User: What surface does this minibinder cover on its target, a thioredoxin family protein from Marinovum?

Target: MTLAAPALLPKSSDDVTASITSYWVEFDRSRIAREVSQGKTVFVDVTADWCITCKANKTLVLDREPVLGALGEEGVIAMRADWTRPDAKIQSYLEAHGRYAIPLNIVYGPNAPEGIILSELLSADAVLEALSAANLSAVRKR

Starting binder: DDREVDEFRAFFESNDDDEELEEYARERFERRGLSARDYQEAMIAFRQLLELKRLLRSGDLSDDDRELYEEIFEYILRQMFRFRRR

Folding the sequences together gives this model.
């Protein structure tokens, strides 16, 4: 009597890159404040399939190390607002920031609950600096 | 093709008059016979190239940021000419 051992090993070393979209959660504006109150950092990416600049940012910054790994870290919520089709919630969010164009990237955290707005053209350093600046642990309290 | 991209890049980089550049882009994409939707998206991408040009010429970029923005510029430029099938 032999039990078949399942060989479901985590042997996909490229699963991290192949599942880039797997840690992205759907946009929910009310969730941002909730996650921040729990000490989380929230990275919001407002994007669309027709937005070439958004796709450039994705391919060359968001989906590339070191940002790819940073956005997937525990304690970081990567939230994507897909504005490919008209969406009143996403439009309202853009308008709240004086915007009606994308890309828009904002980083929230306990140290920046109102959000740090990034440039339309991203850089790895700018994203990492914003994640760090918004992080509660960077502000050591007594 | 690469030739069309290279011609656009040369004119774009050698010209500092944004109004003249926009007129050039309009004329070029109108001649390609794009759908109205594809034309609009090509012109949106063109405006991003104008912003990239401004950033790359500002002189305030680190070497890493300059290299990245040059990559983004090339990505956007190539995508503009891919809207058109064939």
């Amino acid at each position: 009597m032999t039990l078949a051992a399942p060989a479901l090993l985590p042997k996909s070393s490229d699963d991290v890159t192949a599942s880039i979209t797997s840690y992205w959660v759907e946009f929910d504006r009310s969730r941002i404040a909730r996650e921040v109150s729990q000490g989380k950092t929230v990275f919001v990416d407002v994007t669309a399939d027709w937005c070439i600049t958004c796709k450039a940012n994705k391919t060359l910054v968001l989906d590339r190390e070191p940002v790819l790994g940073a956005l997937g870290e525990e304690g970081v919520i990567a939230m994507r607002a897909d504005w490919t089709r008209p969406d009143a919630k996403i439009q309202s969010y853009l308008e709240a920031h004086g915007r009606y164009a994308i890309p828009l990237n904002i980083v929230y955290g306990p140290n920046a609950p109102e959000g740090i707005i990034l440039s339309e053209l991203l850089s790895a350093d700018a994203v990492l600096e914003a994640l760090s600046a918004a992080n509660l642990s960077a502000v050591r309290k007594r | 093709d690469d030739r069309e991209v290279d011609e656009f890049r040369a004119f774009f980089e050698s010209n500092d008059d944004d109004e003249e550049l926009e007129e050039y882009a309009r004329e070029r994409f109108e001649r390609r016979g794009l759908s109205a939707r594809d034309y609009q998206e090509a012109m949106i991408a063109f405006r991003q190239l104008l912003e990239l040009k401004r950033l790359l010429r500002s002189g305030d970029l680190s070497d890493d940021d300059r290299e990245l923005y040059e990559e983004i510029f090339e990505y956007i430029l190539r995508q503009m000419f891919r809207f058109r099938r064939r």

Advisor: It covers a largely hydrophobic patch running from Trp50 and Ile52 to Leu60, Val61 and Leu121, with charged Lys55, Arg64 and Asp125 alongside. The binder reaches it mainly through helices 3 and 4. All structures and outcomes here are computed, so experiments might show something different.

User: Taking that binder as the parent sequence, what does I44Q do?

Advisor: Ile44, in binder helix 3, has no steady target contact. Predicted binding is improved, and this mutant becomes the parent sequence. Gln44 only grazes target Glu120, but binder Arg37, Glu41 and Gln48 gain contacts with target Trp50, Ile52 and Leu121, respectively. The helix may simply sit better.

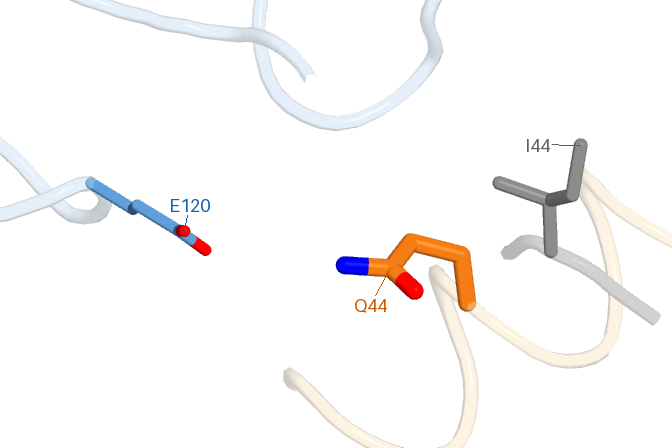
I44Q near target Glu120, with the old side chain gray, the new one orange and target residues blue. Here and below, any dashes link polar atoms that lie close in one sampled model; the text goes by what most predictions agree on, which may be fewer bonds.

User: What about R37W/Y75E/F83W?

Advisor: Binder Arg37 rests on target Trp50, Tyr75 in helix 4 on target Lys55, Ala56, Thr59 and Leu60, and loop residue Phe83 on target Ile52. Predicted affinity decreases sharply, with no reliable bound structure. Putting a charge on Tyr75's patch may be costly, though the edits are not separated.

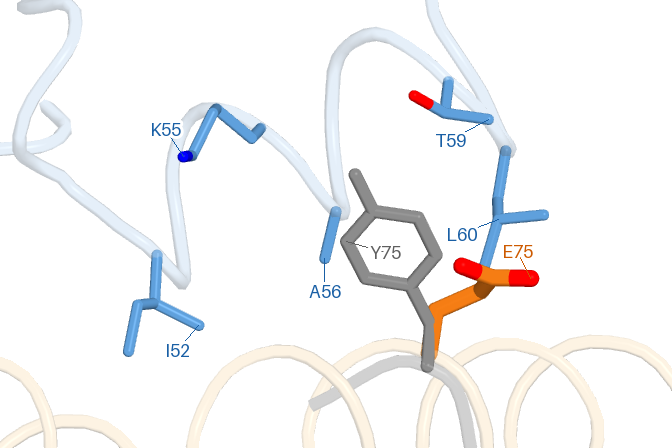
Y75E laid onto the parent's pose, near target Lys55, Ala56, Thr59 and Leu60.

User: And R37M/E41L/Y69L?

Advisor: Binder Arg37 and Glu41 touch target Trp50, Glu41 also hydrogen-bonds to the target's Ile52 backbone, and binder Tyr69 meets target Ser123. This mutant is expected to be a much weaker binder. Its placement is uncertain, so contacts cannot identify the cause.

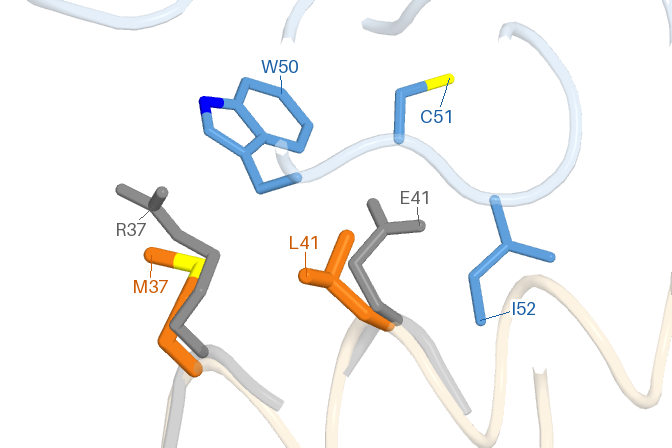
E41L and R37M superimposed on the parent's pose, beside target Trp50, Cys51 and Ile52.

User: How does D1G/Y75F/Q79E fare?

Advisor: Binder Asp1 has no steady partner, Tyr75 covers the patch around target Ala56, and Gln79 in helix 4 touches target Ile52. Predicted affinity increases, and all three edits are kept. Gly1 stays free, Phe75 covers the same patch, and Glu79 adds a salt bridge to target Lys55, while binder Glu71 gains contact with target Leu60. The charge pair is a plausible contributor, but is not isolated here.

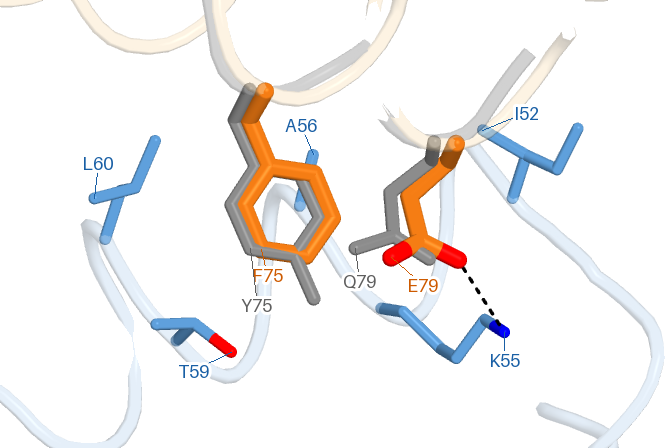
Y75F and Q79E with target Ile52, Lys55, Ala56, Thr59 and Leu60.

User: What does D63E do?

Advisor: Asp63, in binder helix 4, makes no lasting target contact. Predicted binding is essentially unchanged, and the edit is not kept. Glutamate preserves the charge and finds no partner either.

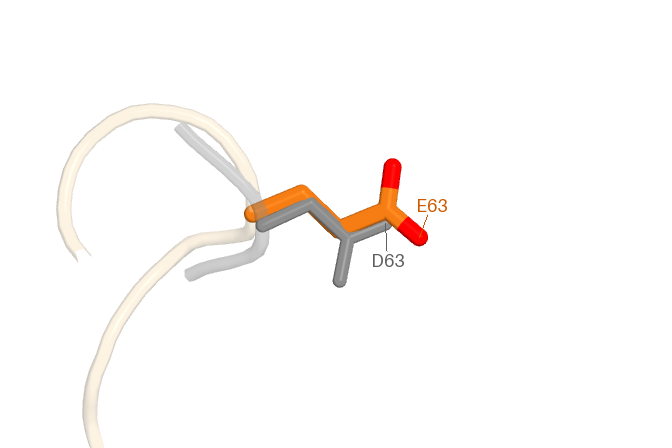
D63E, with no target residue close enough to draw.

User: And D64S?

Advisor: Neighboring binder Asp64 also lies off the interface. Predicted affinity stays about level, so the parent sequence stands. Serine forms no steady contact, suggesting this charge matters little to the target.

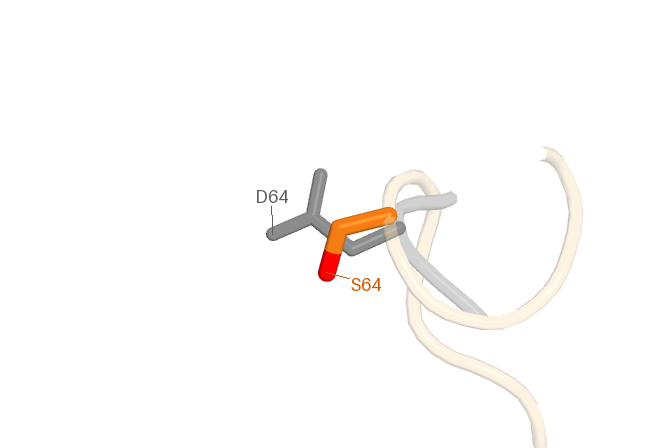
D64S, with no target residue nearby.

User: What happens with A45M/L52V/F83Y?

Advisor: Binder Ala45 in helix 3 and Phe83 both touch target Ile52, while binder Leu52 lies against target Leu121. Predicted binding is greatly reduced, and no dependable arrangement emerges. Methionine may crowd a space suited to alanine, although either other edit could contribute.

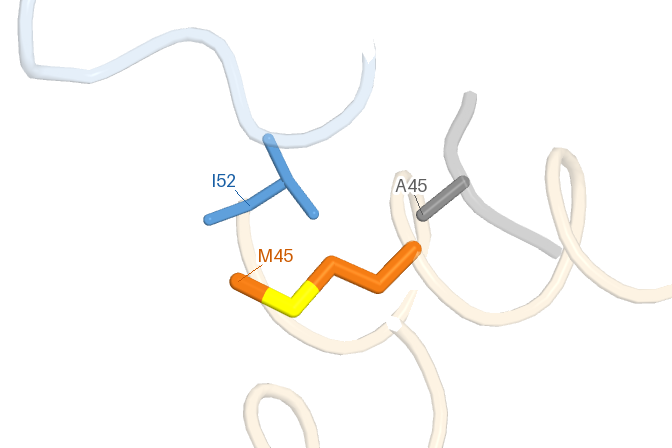
A45M beside target Ile52.

User: What about R86Q?

Advisor: Arg86 ends the binder and has no steady target partner. The predicted effect on binding is negligible, and the edit is dropped. Glutamine likewise stays off the interface.

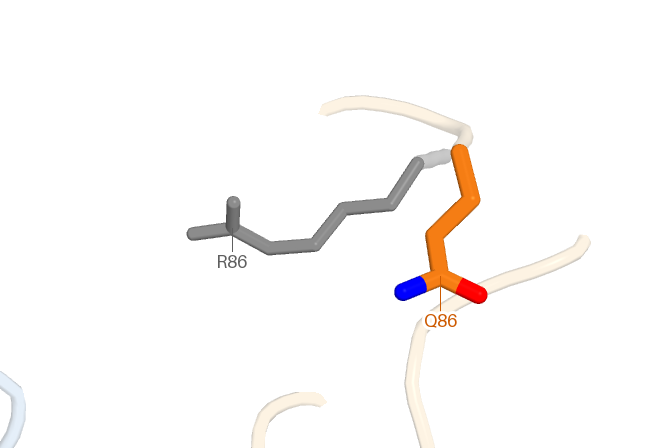
R86Q, with no target residue within drawing range.

User: And R37Y/L55K/D65Q?

Advisor: Binder Arg37 touches target Trp50, binder Leu55 brushes target Leu121, and binder Asp65 sits near the like-charged target Asp125. Together the edits are predicted to weaken binding greatly. Tyr37 still meets Trp50, the new lysine lies against Leu121, and Gln65 skims Asp125. These contacts do not readily explain the loss.

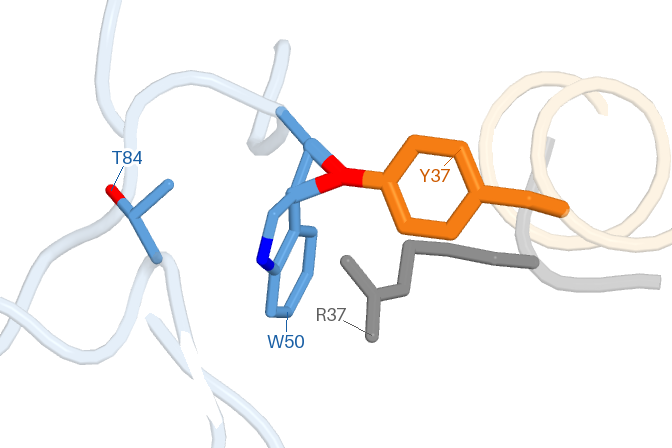
R37Y with target Trp50 and Thr84.

User: What does Q48G do?

Advisor: Gln48, in binder helix 3, touches target Thr53 and Leu121 and hydrogen-bonds to target Glu120. Predicted affinity decreases. Glycine holds none of these contacts, and its flexibility may also destabilize the helix.

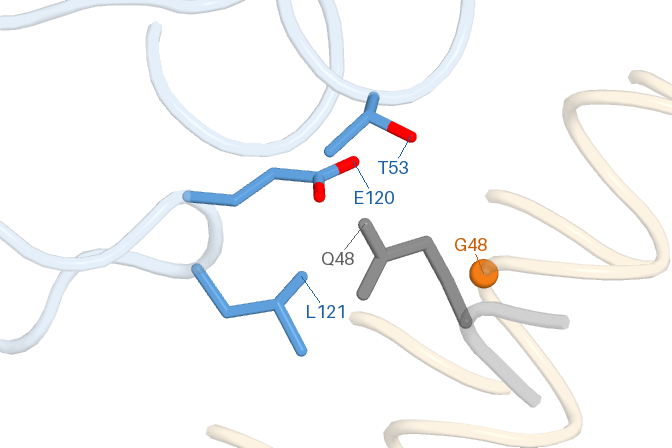
Q48G with target Thr53, Glu120 and Leu121.

User: How about Q44W/E71Y/E79Y?

Advisor: In the current parent, Gln44 hydrogen-bonds to the backbone of target Ile102. Binder Glu71 and Glu79 form salt bridges with target Arg64 and Lys55. A far weaker binder is expected, with no trustworthy placement. Adding three bulky rings while removing both salt bridges probably spoils the fit.

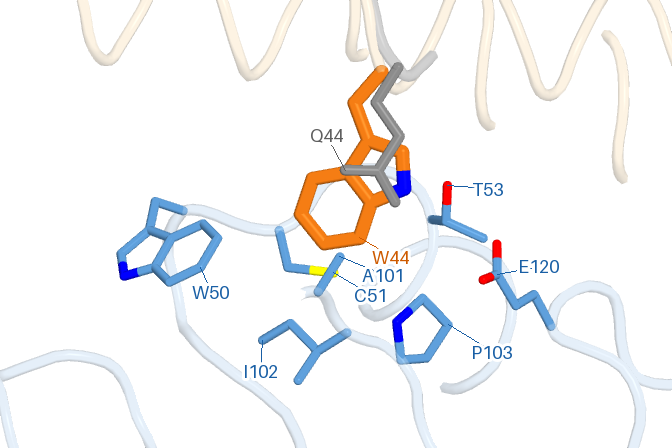
Q44W overlaid on the parent's pose, near target Trp50, Thr53, Ile102 and Glu120.

User: And E41L/F75M/E79W?

Advisor: Binder Glu41 contacts target Trp50 and Ile52, Phe75 covers the patch around target Ala56, and Glu79 pairs with target Lys55. Predicted binding is strongly reduced, and the bound geometry is unclear. Trading the salt bridge for a large ring may contribute, but no edit can be singled out.

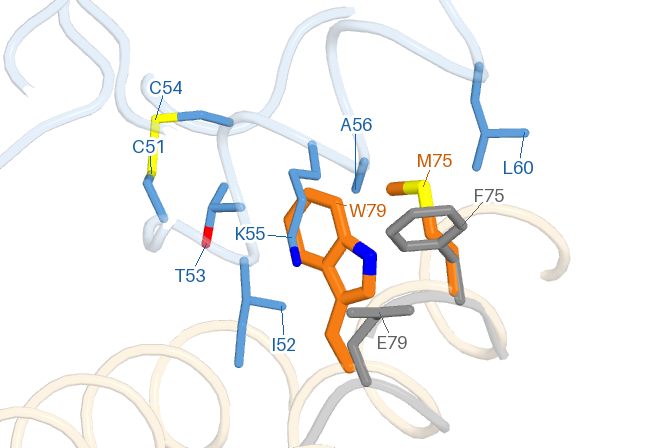
E79W and F75M laid onto the parent's pose, near target Ile52, Lys55, Ala56 and Leu60.

User: What about I72M?

Advisor: Ile72, in binder helix 4, leans on target Leu60. The edit is predicted to strengthen binding and joins the parent sequence. Met72 keeps that contact and reaches target Asn57, while binder Ile76 gains target Ala56. A longer, unbranched side chain probably follows this surface more closely.

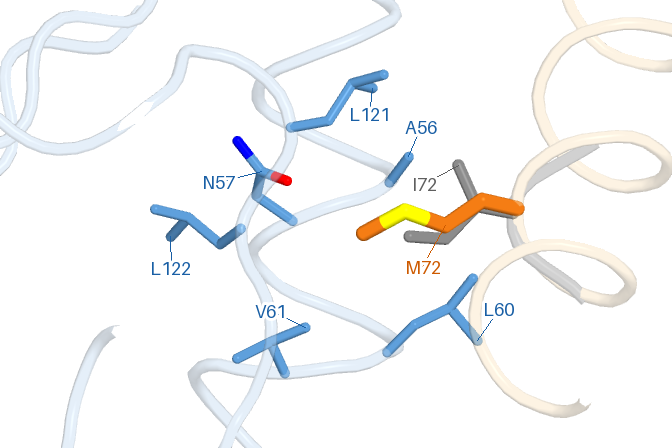
I72M among target Ala56, Asn57, Leu60 and Val61.

User: How does E41R/Q48S/M80I fare?

Advisor: Binder Glu41 touches target Trp50, Cys51 and Ile52, Gln48 meets target Thr53, Glu120 and Leu121, and Met80 grazes target Ile52. Predicted binding is about unchanged, so the parent sequence stays. Arg41 retains only Trp50, which binder Arg37 loses, and Ile80 remains marginal. Ser48 hydrogen-bonds to Thr53, perhaps supplying an attachment that glycine cannot.

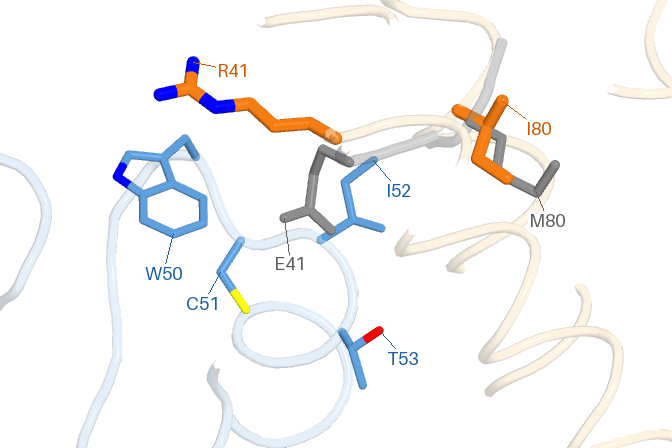
E41R and M80I with target Trp50, Cys51, Ile52 and Thr53.

User: What does E79K do?

Advisor: Binder Glu79 rests on target Ile52 and pairs with target Lys55. Predicted affinity decreases steeply, leaving no reliable model of the complex. Reversing the charge likely turns attraction to Lys55 into repulsion.

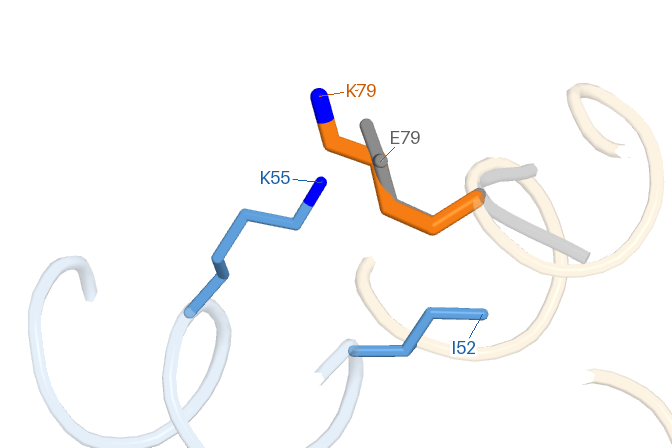
E79K superimposed on the parent's pose, beside target Ile52 and Lys55.

User: And R37Q/E71A/F75M?

Advisor: Binder Arg37 touches target Trp50, Glu71 meets target Leu60 and Arg64, and Phe75 covers target Lys55, Ala56 and Thr59. This mutant is expected to bind about equally well and is not adopted. Gln37 only brushes Trp50, Ala71 keeps Leu60 without the salt bridge, and Met75 preserves the ring's contacts. Neither that bridge nor the ring seems essential in this combination.

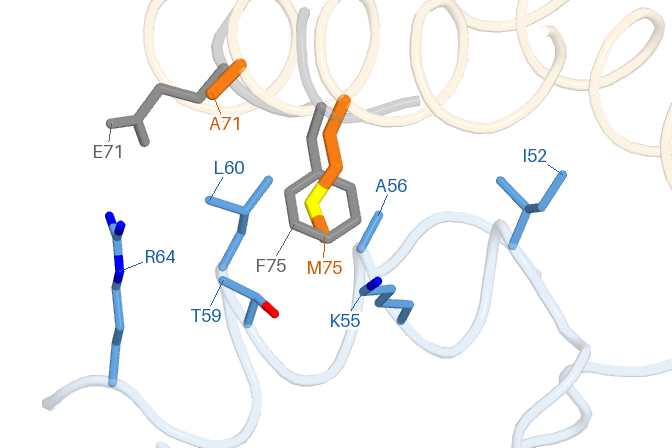
F75M and E71A with target Lys55, Ala56, Thr59, Leu60 and Arg64.

User: What about E41R alone?

Advisor: Binder Glu41 lies along target Trp50, Cys51 and Ile52, hydrogen-bonding to the Ile52 backbone. Predicted affinity holds roughly steady, and Glu41 is retained. Arg41 touches only Trp50, and binder Arg37 again loses that contact. The backbone bond therefore appears dispensable, at least with arginine covering the tryptophan.

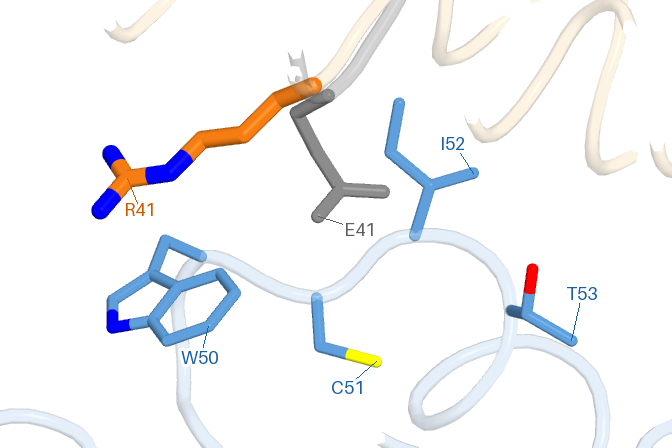
E41R with target Trp50, Cys51, Ile52 and Thr53.

User: And E41Y/D65G/F83E?

Advisor: Binder Glu41 spans target Trp50 to Ile52, Asp65 sits near target Asp125, and Phe83 rests on target Ile52. Predicted binding is severely reduced, and the binder cannot be placed with confidence. Crowding by tyrosine, glycine in a helix or a charge against Ile52 could each play a part.

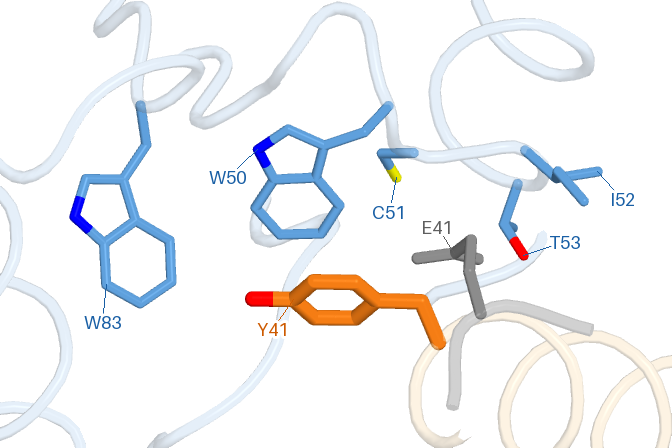
E41Y overlaid on the parent's pose, near target Trp50, Cys51, Ile52 and Trp83.

User: Which design is best overall, and what does this target want?

Advisor: The best carries D1G/I44Q/I72M/Y75F/Q79E. It is expected to be a much stronger binder than the start, and its interface is modelled with confidence.

Final binder: GDREVDEFRAFFESNDDDEELEEYARERFERRGLSARDYQEAMQAFRQLLELKRLLRSGDLSDDDRELYEEMFEFILREMFRFRRR

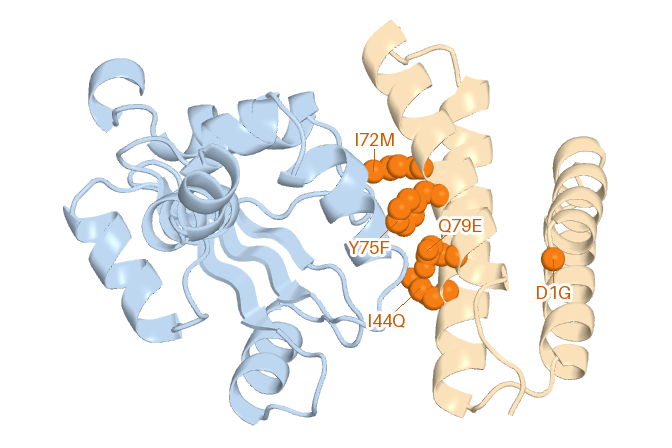
The final complex, with the target pale blue, the binder pale orange and side chains that differ from the start as orange spheres.

The predictions favor hydrophobic cover from helix 4: Leu68 and Met72 around target Leu60, and phenylalanine, or possibly methionine, at binder position 75. Binder Ala45, Ile76 and Phe83 surround target Ile52, while an acidic residue at 79 complements target Lys55. On helix 3, they favor Gln44, a hydrogen-bonding side chain at 48, Leu52 against target Leu121, and a long polar residue at 41 beside target Trp50.

The clearest things to avoid in the binder are lysine at 79 and glycine at 48. Bulky replacements at 44, 45 or 79 and acidic ones at 75 or 83 are also suspect, though they appear only alongside other edits. Changes off the interface, at 63, 64 and 86, do little to predicted binding.